# Fitting a nanobody to an Acinetobacter RloB family protein

How can a binder cover exposed hydrophobic groups when charged ones lie right beside them? This site on an RloB family protein from Acinetobacter mixes aliphatic and aromatic side chains with acids, bases and amides across helices and loops. Covering the greasy parts can strip water from their polar neighbours, which then need new partners.

Target sequence: MPRDAIPFERTSSVTDVRKIFLIAAEGFKTEYYYLNALNERYGRVCRLLPFKRPPEEASHSAPNKVLEQLKREASKLNLKKEDSCWLVVDRDSWGQLLTKAINECKTLKYNSIVSAPCFEVWLLFYFKKLDELSEDEKSKLILNEYVTTRETYIEKLLTSFMKEIRLGQYKANKELPEFFFVPNNIQKAINEAHNIEKMEILNNGSYEFPTLIGSQIYKMLSQFFQENLIGEHTL

Starting nanobody: QVQLQESGGGLVQAGGSLRLSCAASGSNVAFYPQGWYRQAPGKQREFVAISTYDSTLFAGSVKGRFTISRDNAKNTVYLQMNSLEPEDTAVYYCNVGERPLAYWGQGTQVTVSA

Computed backbone of the complex, before any changes:
Amino acid sequence: MPRDAIPFERTSSVTDVRKIFLIAAEGFKTEYYYLNALNERYGRVCRLLPFKRPPEEASHSAPNKVLEQLKREASKLNLKKEDSCWLVVDRDSWGQLLTKAINECKTLKYNSIVSAPCFEVWLLFYFKKLDELSEDEKSKLILNEYVTTRETYIEKLLTSFMKEIRLGQYKANKELPEFFFVPNNIQKAINEAHNIEKMEILNNGSYEFPTLIGSQIYKMLSQFFQENLIGEHTL
Amino acid sequence: QVQLQESGGGLVQAGGSLRLSCAASGSNVAFYPQGWYRQAPGKQREFVAISTYDSTLFAGSVKGRFTISRDNAKNTVYLQMNSLEPEDTAVYYCNVGERPLAYWGQGTQVTVSA
Repeated sequence: MPRDAIPFERTSSVTDVRKIFLIAAEGFKTEYYYLNALNERYGRVCRLLPFKRPPEEASHSAPNKVLEQLKREASKLNLKKEDSCWLVVDRDSWGQLLTKAINECKTLKYNSIVSAPCFEVWLLFYFKKLDELSEDEKSKLILNEYVTTRETYIEKLLTSFMKEIRLGQYKANKELPEFFFVPNNIQKAINEAHNIEKMEILNNGSYEFPTLIGSQIYKMLSQFFQENLIGEHTL
Repeated sequence: QVQLQESGGGLVQAGGSLRLSCAASGSNVAFYPQGWYRQAPGKQREFVAISTYDSTLFAGSVKGRFTISRDNAKNTVYLQMNSLEPEDTAVYYCNVGERPLAYWGQGTQVTVSA
């Protein structure tokens, strides 16, 4: 059964699925594969439901376009009040479109999840605390320019860390190694992303979304694991 | 397509101040990471400051002495450099990270005499 076809009332087994997180992600395949793999391993009574954006809309990844896709998909599924909608987007290059999309999410009671500069920074938190990096290294993360014709700085750095533990090269739009789905490894990334937000609040007094380096992915995953009672014995 | 022009460099005595400008065309600097880097003769290019939206990261050697400001109407970013030291002598470059590329200016010379 396609995920976008999940029955609104779940008449086959109400006690098995209590709520879903409907997720629209800016990235075409990377976030989809990551979130789907988490759901396959840990989705019980609360499920992550990332949907693939139509191929004709794949190039329209601006936050407002992704939000419109999320709204359409939510209408098709007849969501219950227990269900929630999640907009997963990168901070970079969208300017006022990002902040407008976040504000619209607040009005719709949708959840916005921002990663700065991009989703792959969340994957780096599996390996490193931000304060282990020099200011120069942090500036390169923030800028995240291509360092070869095919690799960004973050992708190269992520490959370097993955190779140190024999996971091979990071490849965007591919499934990730099992390492990224081990509970203790996920918890390390959650702790770092949470700590970065705490330090931003202490330094700047407020935090709408990460502007320099950070990821709100940890908020969505913490809620998902809490709903499935994973954190009380595994995280 | 994106072009950056630095200006405001010059010769200044230690303890003095300079304000560098980075004027952009083809990109809106208010929305992208904008950085300042410098390179002294015979040394590697080093990080000075980078900002996005209202957040800024400074190199430890310039923190408290340098600030960034913007004039969105002129699409220009400024680096205010106070309490300059001879070690600040370098060519200063601005950049803008409009993914997937970073665009760099030509550089402006800053010389701080003892």

Every structure and outcome here reflects how a prediction model sees the interface, and none is a laboratory measurement. Residues are numbered sequentially along each chain, without an antibody numbering scheme. Each design is made from the best so far, called the incumbent, and compared with it.

## p.Phe31Tyr/p.Ser55Gly

Problem. Binder Phe31, in CDR1, rests against target Gly95 and Gln96. Binder Ser55, in CDR2, hydrogen bonds to target Thr211 and touches Leu212. What happens when the ring gains a hydroxyl and the serine loses its side chain?

Solution. The modelled interaction gets weaker, so the starting nanobody remains the incumbent. Tyr31 adds a hydrogen bond to target Gln96, and binder Asp54 gains a salt bridge to target Arg91. However, Gly55 only grazes the serine's former partners, and binder Tyr53 loses contact with target Arg91 and Phe209. Losing the serine's hydrogen bond may loosen CDR2, though the two changes are not separated.

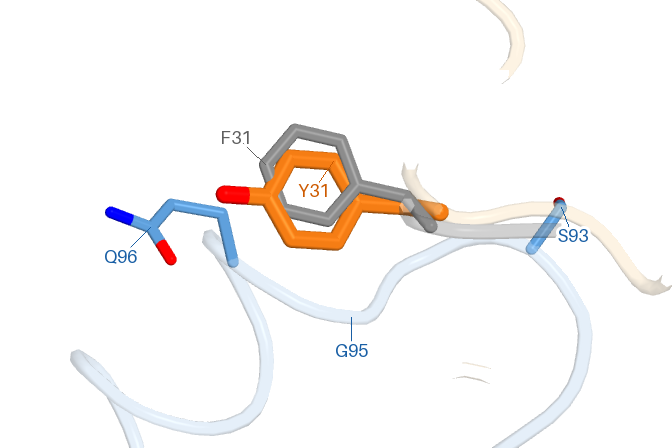
The p.Phe31Tyr change beside target Ser93, Gly95 and Gln96, with the old side chain gray, the new one orange and target residues blue. Throughout, dashed lines are the polar contacts of just the one model drawn; the text counts only contacts that most of the models share.

## p.Phe31Tyr/p.Thr52Arg

Problem. Binder Phe31, against target Gly95 and Gln96, again becomes tyrosine. This time CDR2 Thr52, which touches target Thr211, also becomes a long, cationic arginine. How does this pair fare?

Solution. It is a predicted gain, and both changes enter the incumbent. Tyr31 keeps the phenylalanine's contacts. Arg52 still touches target Thr211 and extends to Arg91, despite their like charges, while binder Leu57 picks up target Glu135. The added contact may outweigh the repulsion, but neither change can be credited alone.

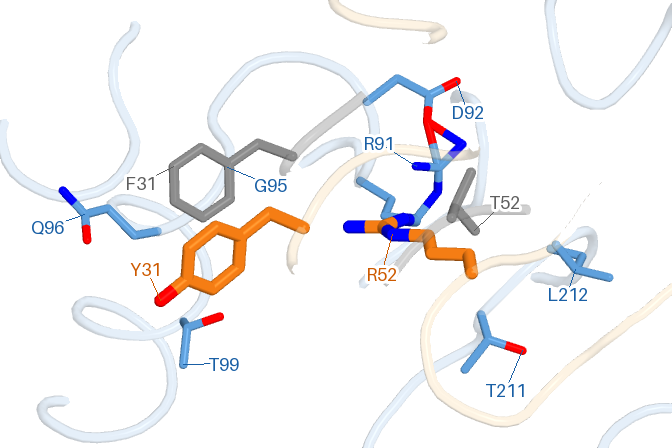
The p.Phe31Tyr/p.Thr52Arg changes, with target Arg91, Asp92, Gly95, Gln96 and Thr211.

## p.Ala102Val

Problem. Binder Ala102, in CDR3, sits against target Glu145. Does the extra bulk of valine make a difference?

Solution. The design scores about level with the incumbent, which keeps alanine. Val102 reaches target Leu143 as well as Glu145, and nearby CDR3 residues gain contacts, but binder Asn95 loses its contact with target Leu143. These gains and losses may simply cancel.

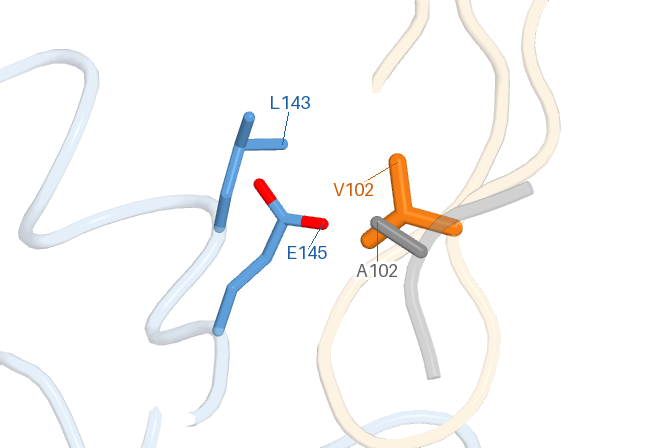
The p.Ala102Val change beside target Leu143 and Glu145.

## p.Leu57Ile

Problem. Binder Leu57, in CDR2, lies against Glu135 and Lys138 on a target helix. Isoleucine has the same atoms but branches nearer the backbone. Does the distinction matter?

Solution. The change is predicted to weaken binding, and leucine stays. Ile57 retains both helix contacts and adds target Leu212, so the contacts alone do not explain the loss. Branching at the beta carbon may fit the local geometry less comfortably.

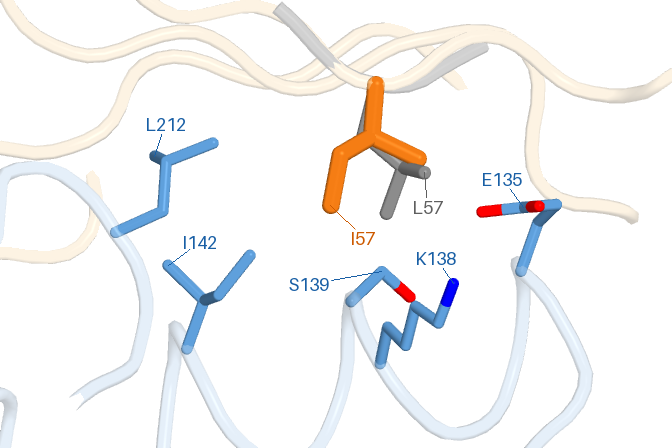
The p.Leu57Ile change among target Glu135, Lys138, Ile142 and Leu212.

## p.Arg99Asn

Problem. Binder Arg99, in CDR3, forms a salt bridge with target Asp92 and touches Ser93. What follows from replacing it with a short, neutral asparagine?

Solution. The modelled interaction gets stronger, and Asn99 joins Tyr31 and Arg52 in the incumbent. It nestles against target Pro117 and hydrogen bonds to Asn144. Target Asp92 still has partners in this model, forming a salt bridge with binder Arg52 and a hydrogen bond with binder Tyr53. A compact amide plausibly suits these target loops while leaving the acid available to CDR2.

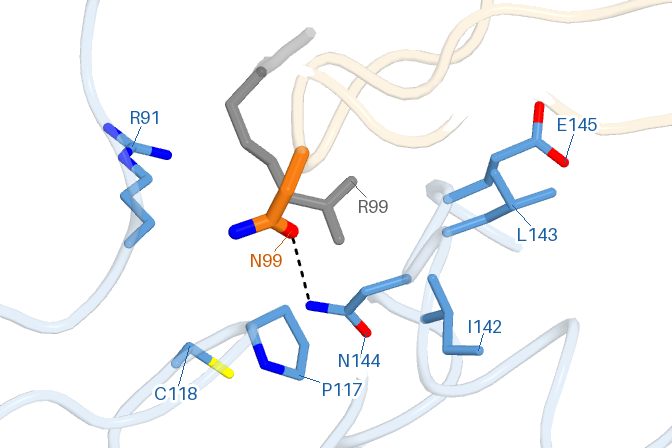
The p.Arg99Asn change, with target Arg91, Pro117, Leu143 and Asn144.

## p.Leu57Val

Problem. Binder Leu57 still reaches from CDR2 to target Glu135 and Lys138. How does valine, one carbon smaller, compare?

Solution. The predicted loss is large, and the incumbent stands. Val57 loses both helix contacts and only brushes target Leu212. It shares isoleucine's beta branch and is also shorter, so poor shape and inadequate reach probably combine. Even charged residues such as glutamate and lysine offer hydrocarbon stems to a side chain long enough to meet them.

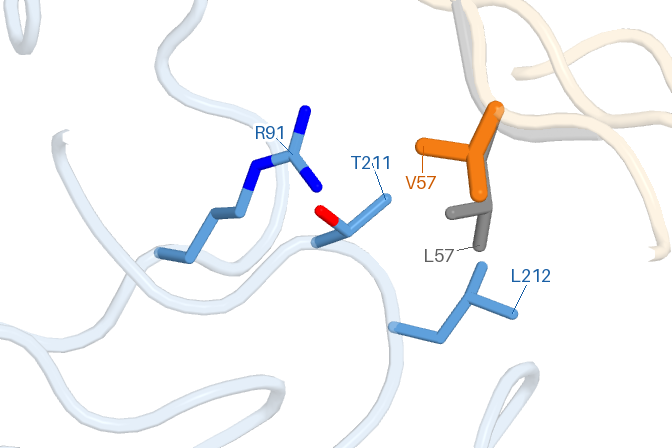
The p.Leu57Val change near target Arg91, Thr211 and Leu212, with the old binder superimposed on the new pose.

## p.Pro100Gly

Problem. Binder Pro100, in CDR3, leans on target Tyr146, and their backbones share a hydrogen bond. What is the effect of exchanging rigid proline for flexible glycine?

Solution. Glycine is predicted to be tolerated, with no clear advantage, so proline stays. The ring contact disappears but the backbone hydrogen bond survives, and binder Arg52 and Tyr53 gain hydrogen bonds to target Arg91. The backbone bond may matter more than the ring, or the new CDR2 contacts may compensate.

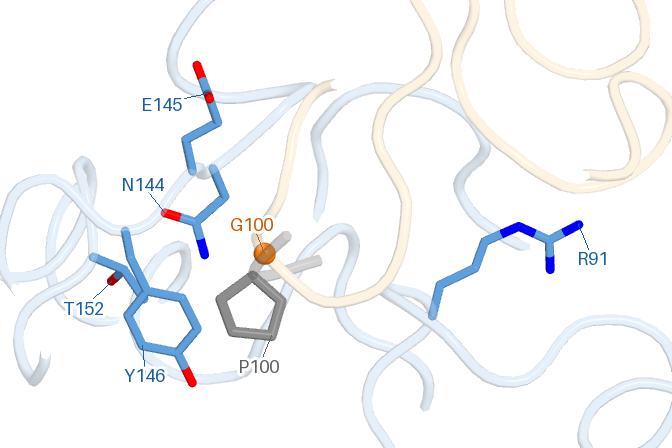
The p.Pro100Gly change, with target Arg91, Asn144, Glu145 and Tyr146.

## p.Tyr31Gln/p.Tyr53Ile

Problem. Binder Tyr31, in CDR1, covers target Gly95 and Gln96. Binder Tyr53, in CDR2, hydrogen bonds to target Asp92 and lies against Tyr207, Phe209 and Thr211. What happens with glutamine and isoleucine in their respective places?

Solution. The design scores far below the incumbent and is dropped. The model cannot place this binder reliably, so no new contacts can be described. Isoleucine lacks both the flat ring and the hydroxyl that Tyr53 uses, which is a plausible cause, but losing the ring at position 31 may contribute too.

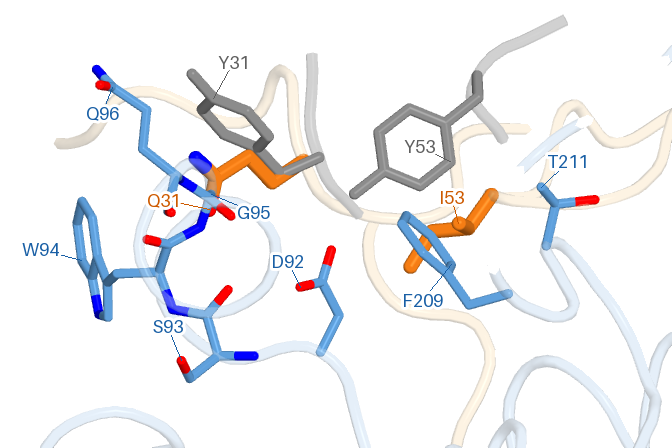
The p.Tyr31Gln/p.Tyr53Ile variant superimposed on the earlier design's pose, with target Asp92, Gly95, Gln96, Phe209 and Thr211.

## p.Asn95Asp

Problem. Binder Asn95, at the start of CDR3, touches target Leu143. Aspartate has nearly the same shape but carries a negative charge. How does the interface respond?

Solution. The change is predicted to be severely damaging, and asparagine stays. The binder shifts on the target, with Asp95 close to target Glu145. Repulsion between the carboxylates is the likely cause, and new contacts elsewhere do not rescue the design.

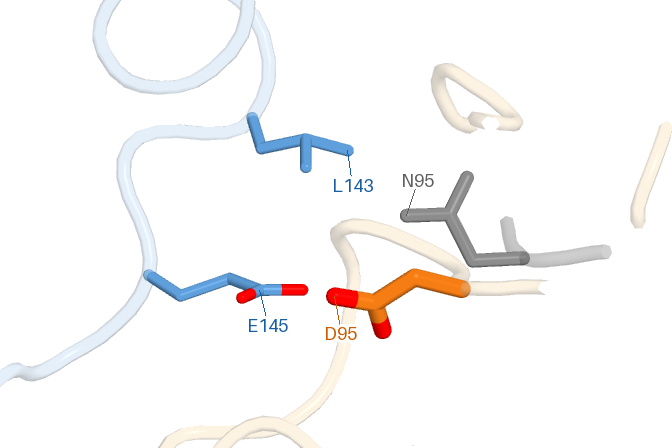
The p.Asn95Asp change beside target Leu143 and Glu145.

## p.Asp54Phe/p.Pro100Thr

Problem. Binder Asp54, in CDR2, hydrogen bonds to target Tyr207, while CDR3 Pro100 meets target Tyr146 through both ring and backbone. What do phenylalanine at 54 and threonine at 100 bring?

Solution. Together they bring a predicted loss, and neither is kept. Phe54 touches target Asn204 in place of the Tyr207 bond. Thr100 still contacts target Tyr146, but its backbone hydrogen bond moves to Leu143, and binder Asn99 gains one to target Ile142. This altered backbone pairing may be less favorable, although either change could be responsible.

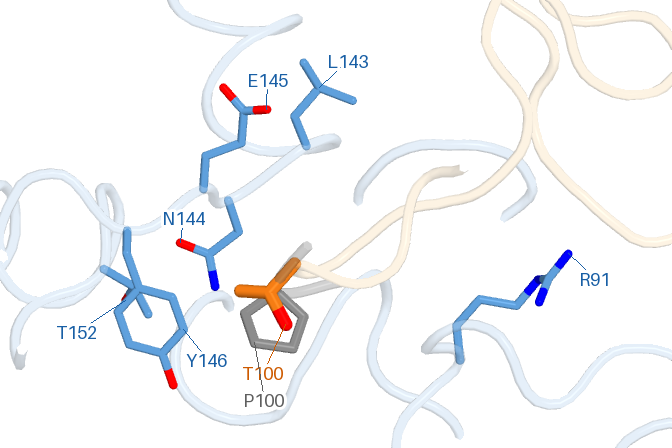
The p.Pro100Thr change, with target Leu143, Asn144, Glu145 and Tyr146.

## p.Asp54Pro

Problem. Binder Asp54, the CDR2 hydrogen bond partner of target Tyr207, now changes alone. What does proline do here?

Solution. Predicted binding is essentially unchanged, and the incumbent keeps aspartate. Pro54 touches target Asn204, the Tyr207 bond is gone, and binder Tyr53 loses contact with target Thr211. The aspartate's hydrogen bond therefore appears replaceable, and its absence alone is unlikely to explain the previous design's result.

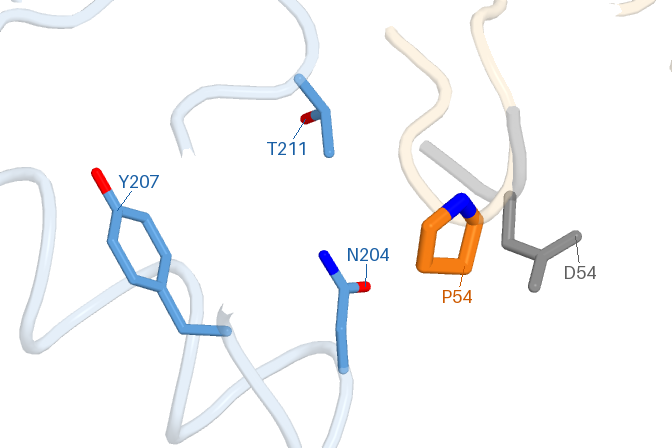
The p.Asp54Pro change near target Asn204, Tyr207 and Thr211.

## p.Tyr53Gly

Problem. Binder Tyr53 links CDR2 to target Asp92, Tyr207, Phe209 and Thr211. What happens when glycine trades that side chain for backbone freedom?

Solution. The modelled interaction weakens, so tyrosine stays. Gly53 makes no consistent contact with the target. Because this change comes alone, it supports a contribution from the tyrosine, though it cannot distinguish the ring's share from the hydroxyl's.

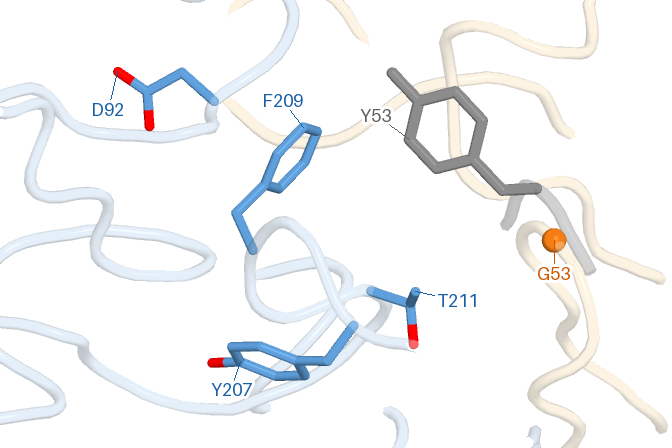
The p.Tyr53Gly change, with target Asp92, Tyr207, Phe209 and Thr211.

## p.Leu57Tyr/p.Leu101Trp

Problem. Binder Leu57, in CDR2, meets target Glu135 and Lys138, and binder Leu101, in CDR3, meets target Tyr146. How do the larger aromatics tyrosine and tryptophan fare in their places?

Solution. They are predicted to weaken binding sharply, and both leucines stay. Tyr57 touches target Lys138 and Ile142, while Trp101 finds no lasting partner. The binder changes position, separating its Pro33 from target Ile142 and its Tyr31 from target Gly95. Excess bulk at either site could be pushing it out of place.

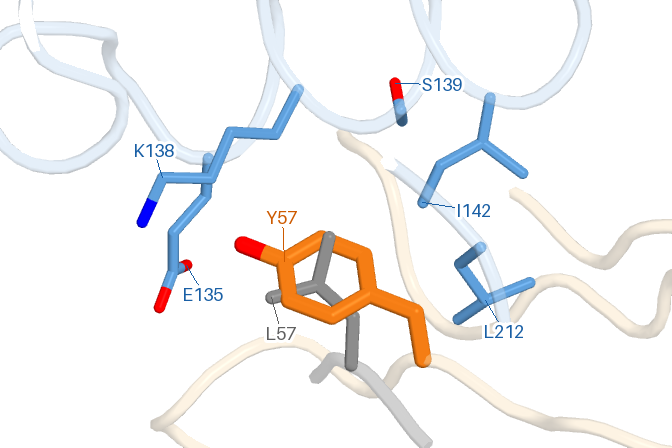
The p.Leu57Tyr change among target Glu135, Lys138, Ser139 and Ile142.

## p.Asn99Gly/p.Pro100Asn

Problem. In CDR3, binder Asn99 touches target Pro117 and hydrogen bonds to Asn144, while binder Pro100 pairs with target Tyr146. What if glycine takes position 99 and asparagine takes position 100?

Solution. The design scores below the incumbent and is set aside. Gly99 forms a backbone hydrogen bond with target Leu143 but loses the amide's contacts. Asn100 touches target Tyr146 without the backbone bond, and binder Glu98 comes near the like charge of target Asp92. Any of these could contribute to the loss.

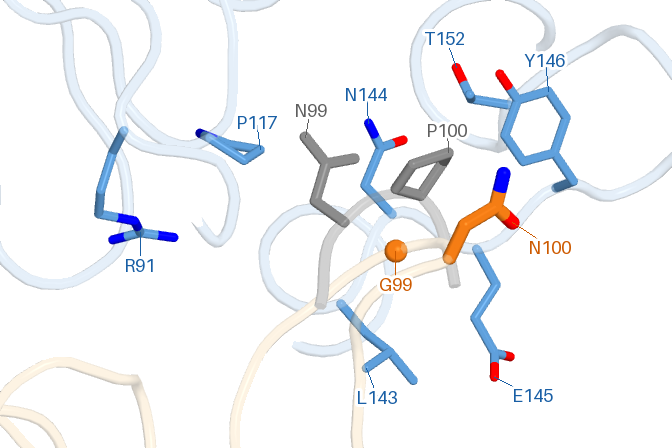
The p.Asn99Gly/p.Pro100Asn changes, with target Pro117, Leu143, Asn144 and Tyr146.

## p.Thr56Asp

Problem. Binder Thr56, in CDR2, makes only glancing contact with target Leu212. What does an aspartate do in this position?

Solution. The modelled interaction gets much weaker, and the incumbent stands. No dependable placement of the binder emerges, so contacts cannot explain the result. A charge beside the target's leucine may be costly, or threonine may support the shape of CDR2.

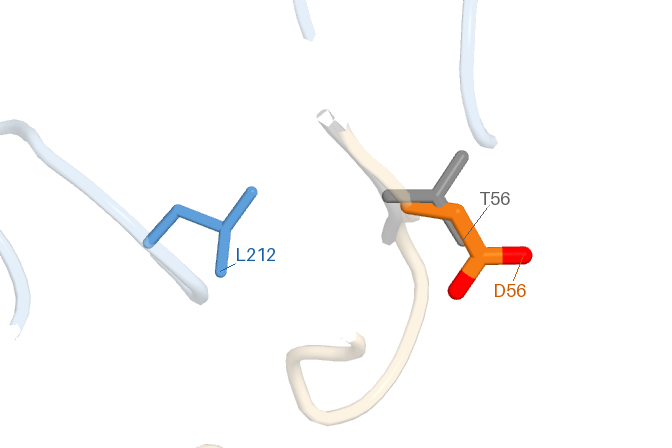
The p.Thr56Asp variant superimposed on the earlier design's pose, beside target Leu212.

## The best design and what the target wants

The best design overall is p.Phe31Tyr/p.Thr52Arg/p.Arg99Asn. It scores far above the starting nanobody, and its interface is predicted with confidence.

Final sequence: QVQLQESGGGLVQAGGSLRLSCAASGSNVAYYPQGWYRQAPGKQREFVAISRYDSTLFAGSVKGRFTISRDNAKNTVYLQMNSLEPEDTAVYYCNVGENPLAYWGQGTQVTVSA

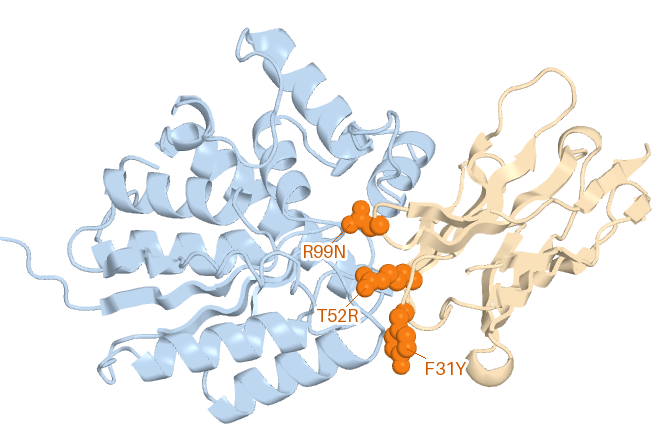
The whole final complex, with the target pale blue, the binder pale orange and the side chains that differ from the start as orange spheres.

In CDR2, the predictions favor tyrosine at 53, with its ring against target Tyr207 and Phe209 and a hydrogen bond to Asp92. They favor leucine at 57, whose length and branching appear to suit target Glu135 and Lys138. Binder Arg52 pairs with target Asp92, binder Ser55 bonds to target Thr211, and CDR1 Tyr31 covers target Gly95 and Gln96, though the evidence for these choices comes only from paired changes.

In CDR3, the predictions favor small neutral amides: Asn95 beside target Leu143, and Asn99 beside target Pro117 and Asn144. At position 100, proline and glycine both preserve the backbone bond to target Tyr146. Binder Pro33, Tyr37, Phe47 and Ile50 cover the target helix from Glu135 to Leu143, but alternatives there are untested. Proline at 54 and valine at 102 are predicted to be tolerated.

The predictions argue against aspartate at binder positions 56 and 95, beta-branched residues at 57, removing the side chain at 53, and enlarging 57 and 101 together.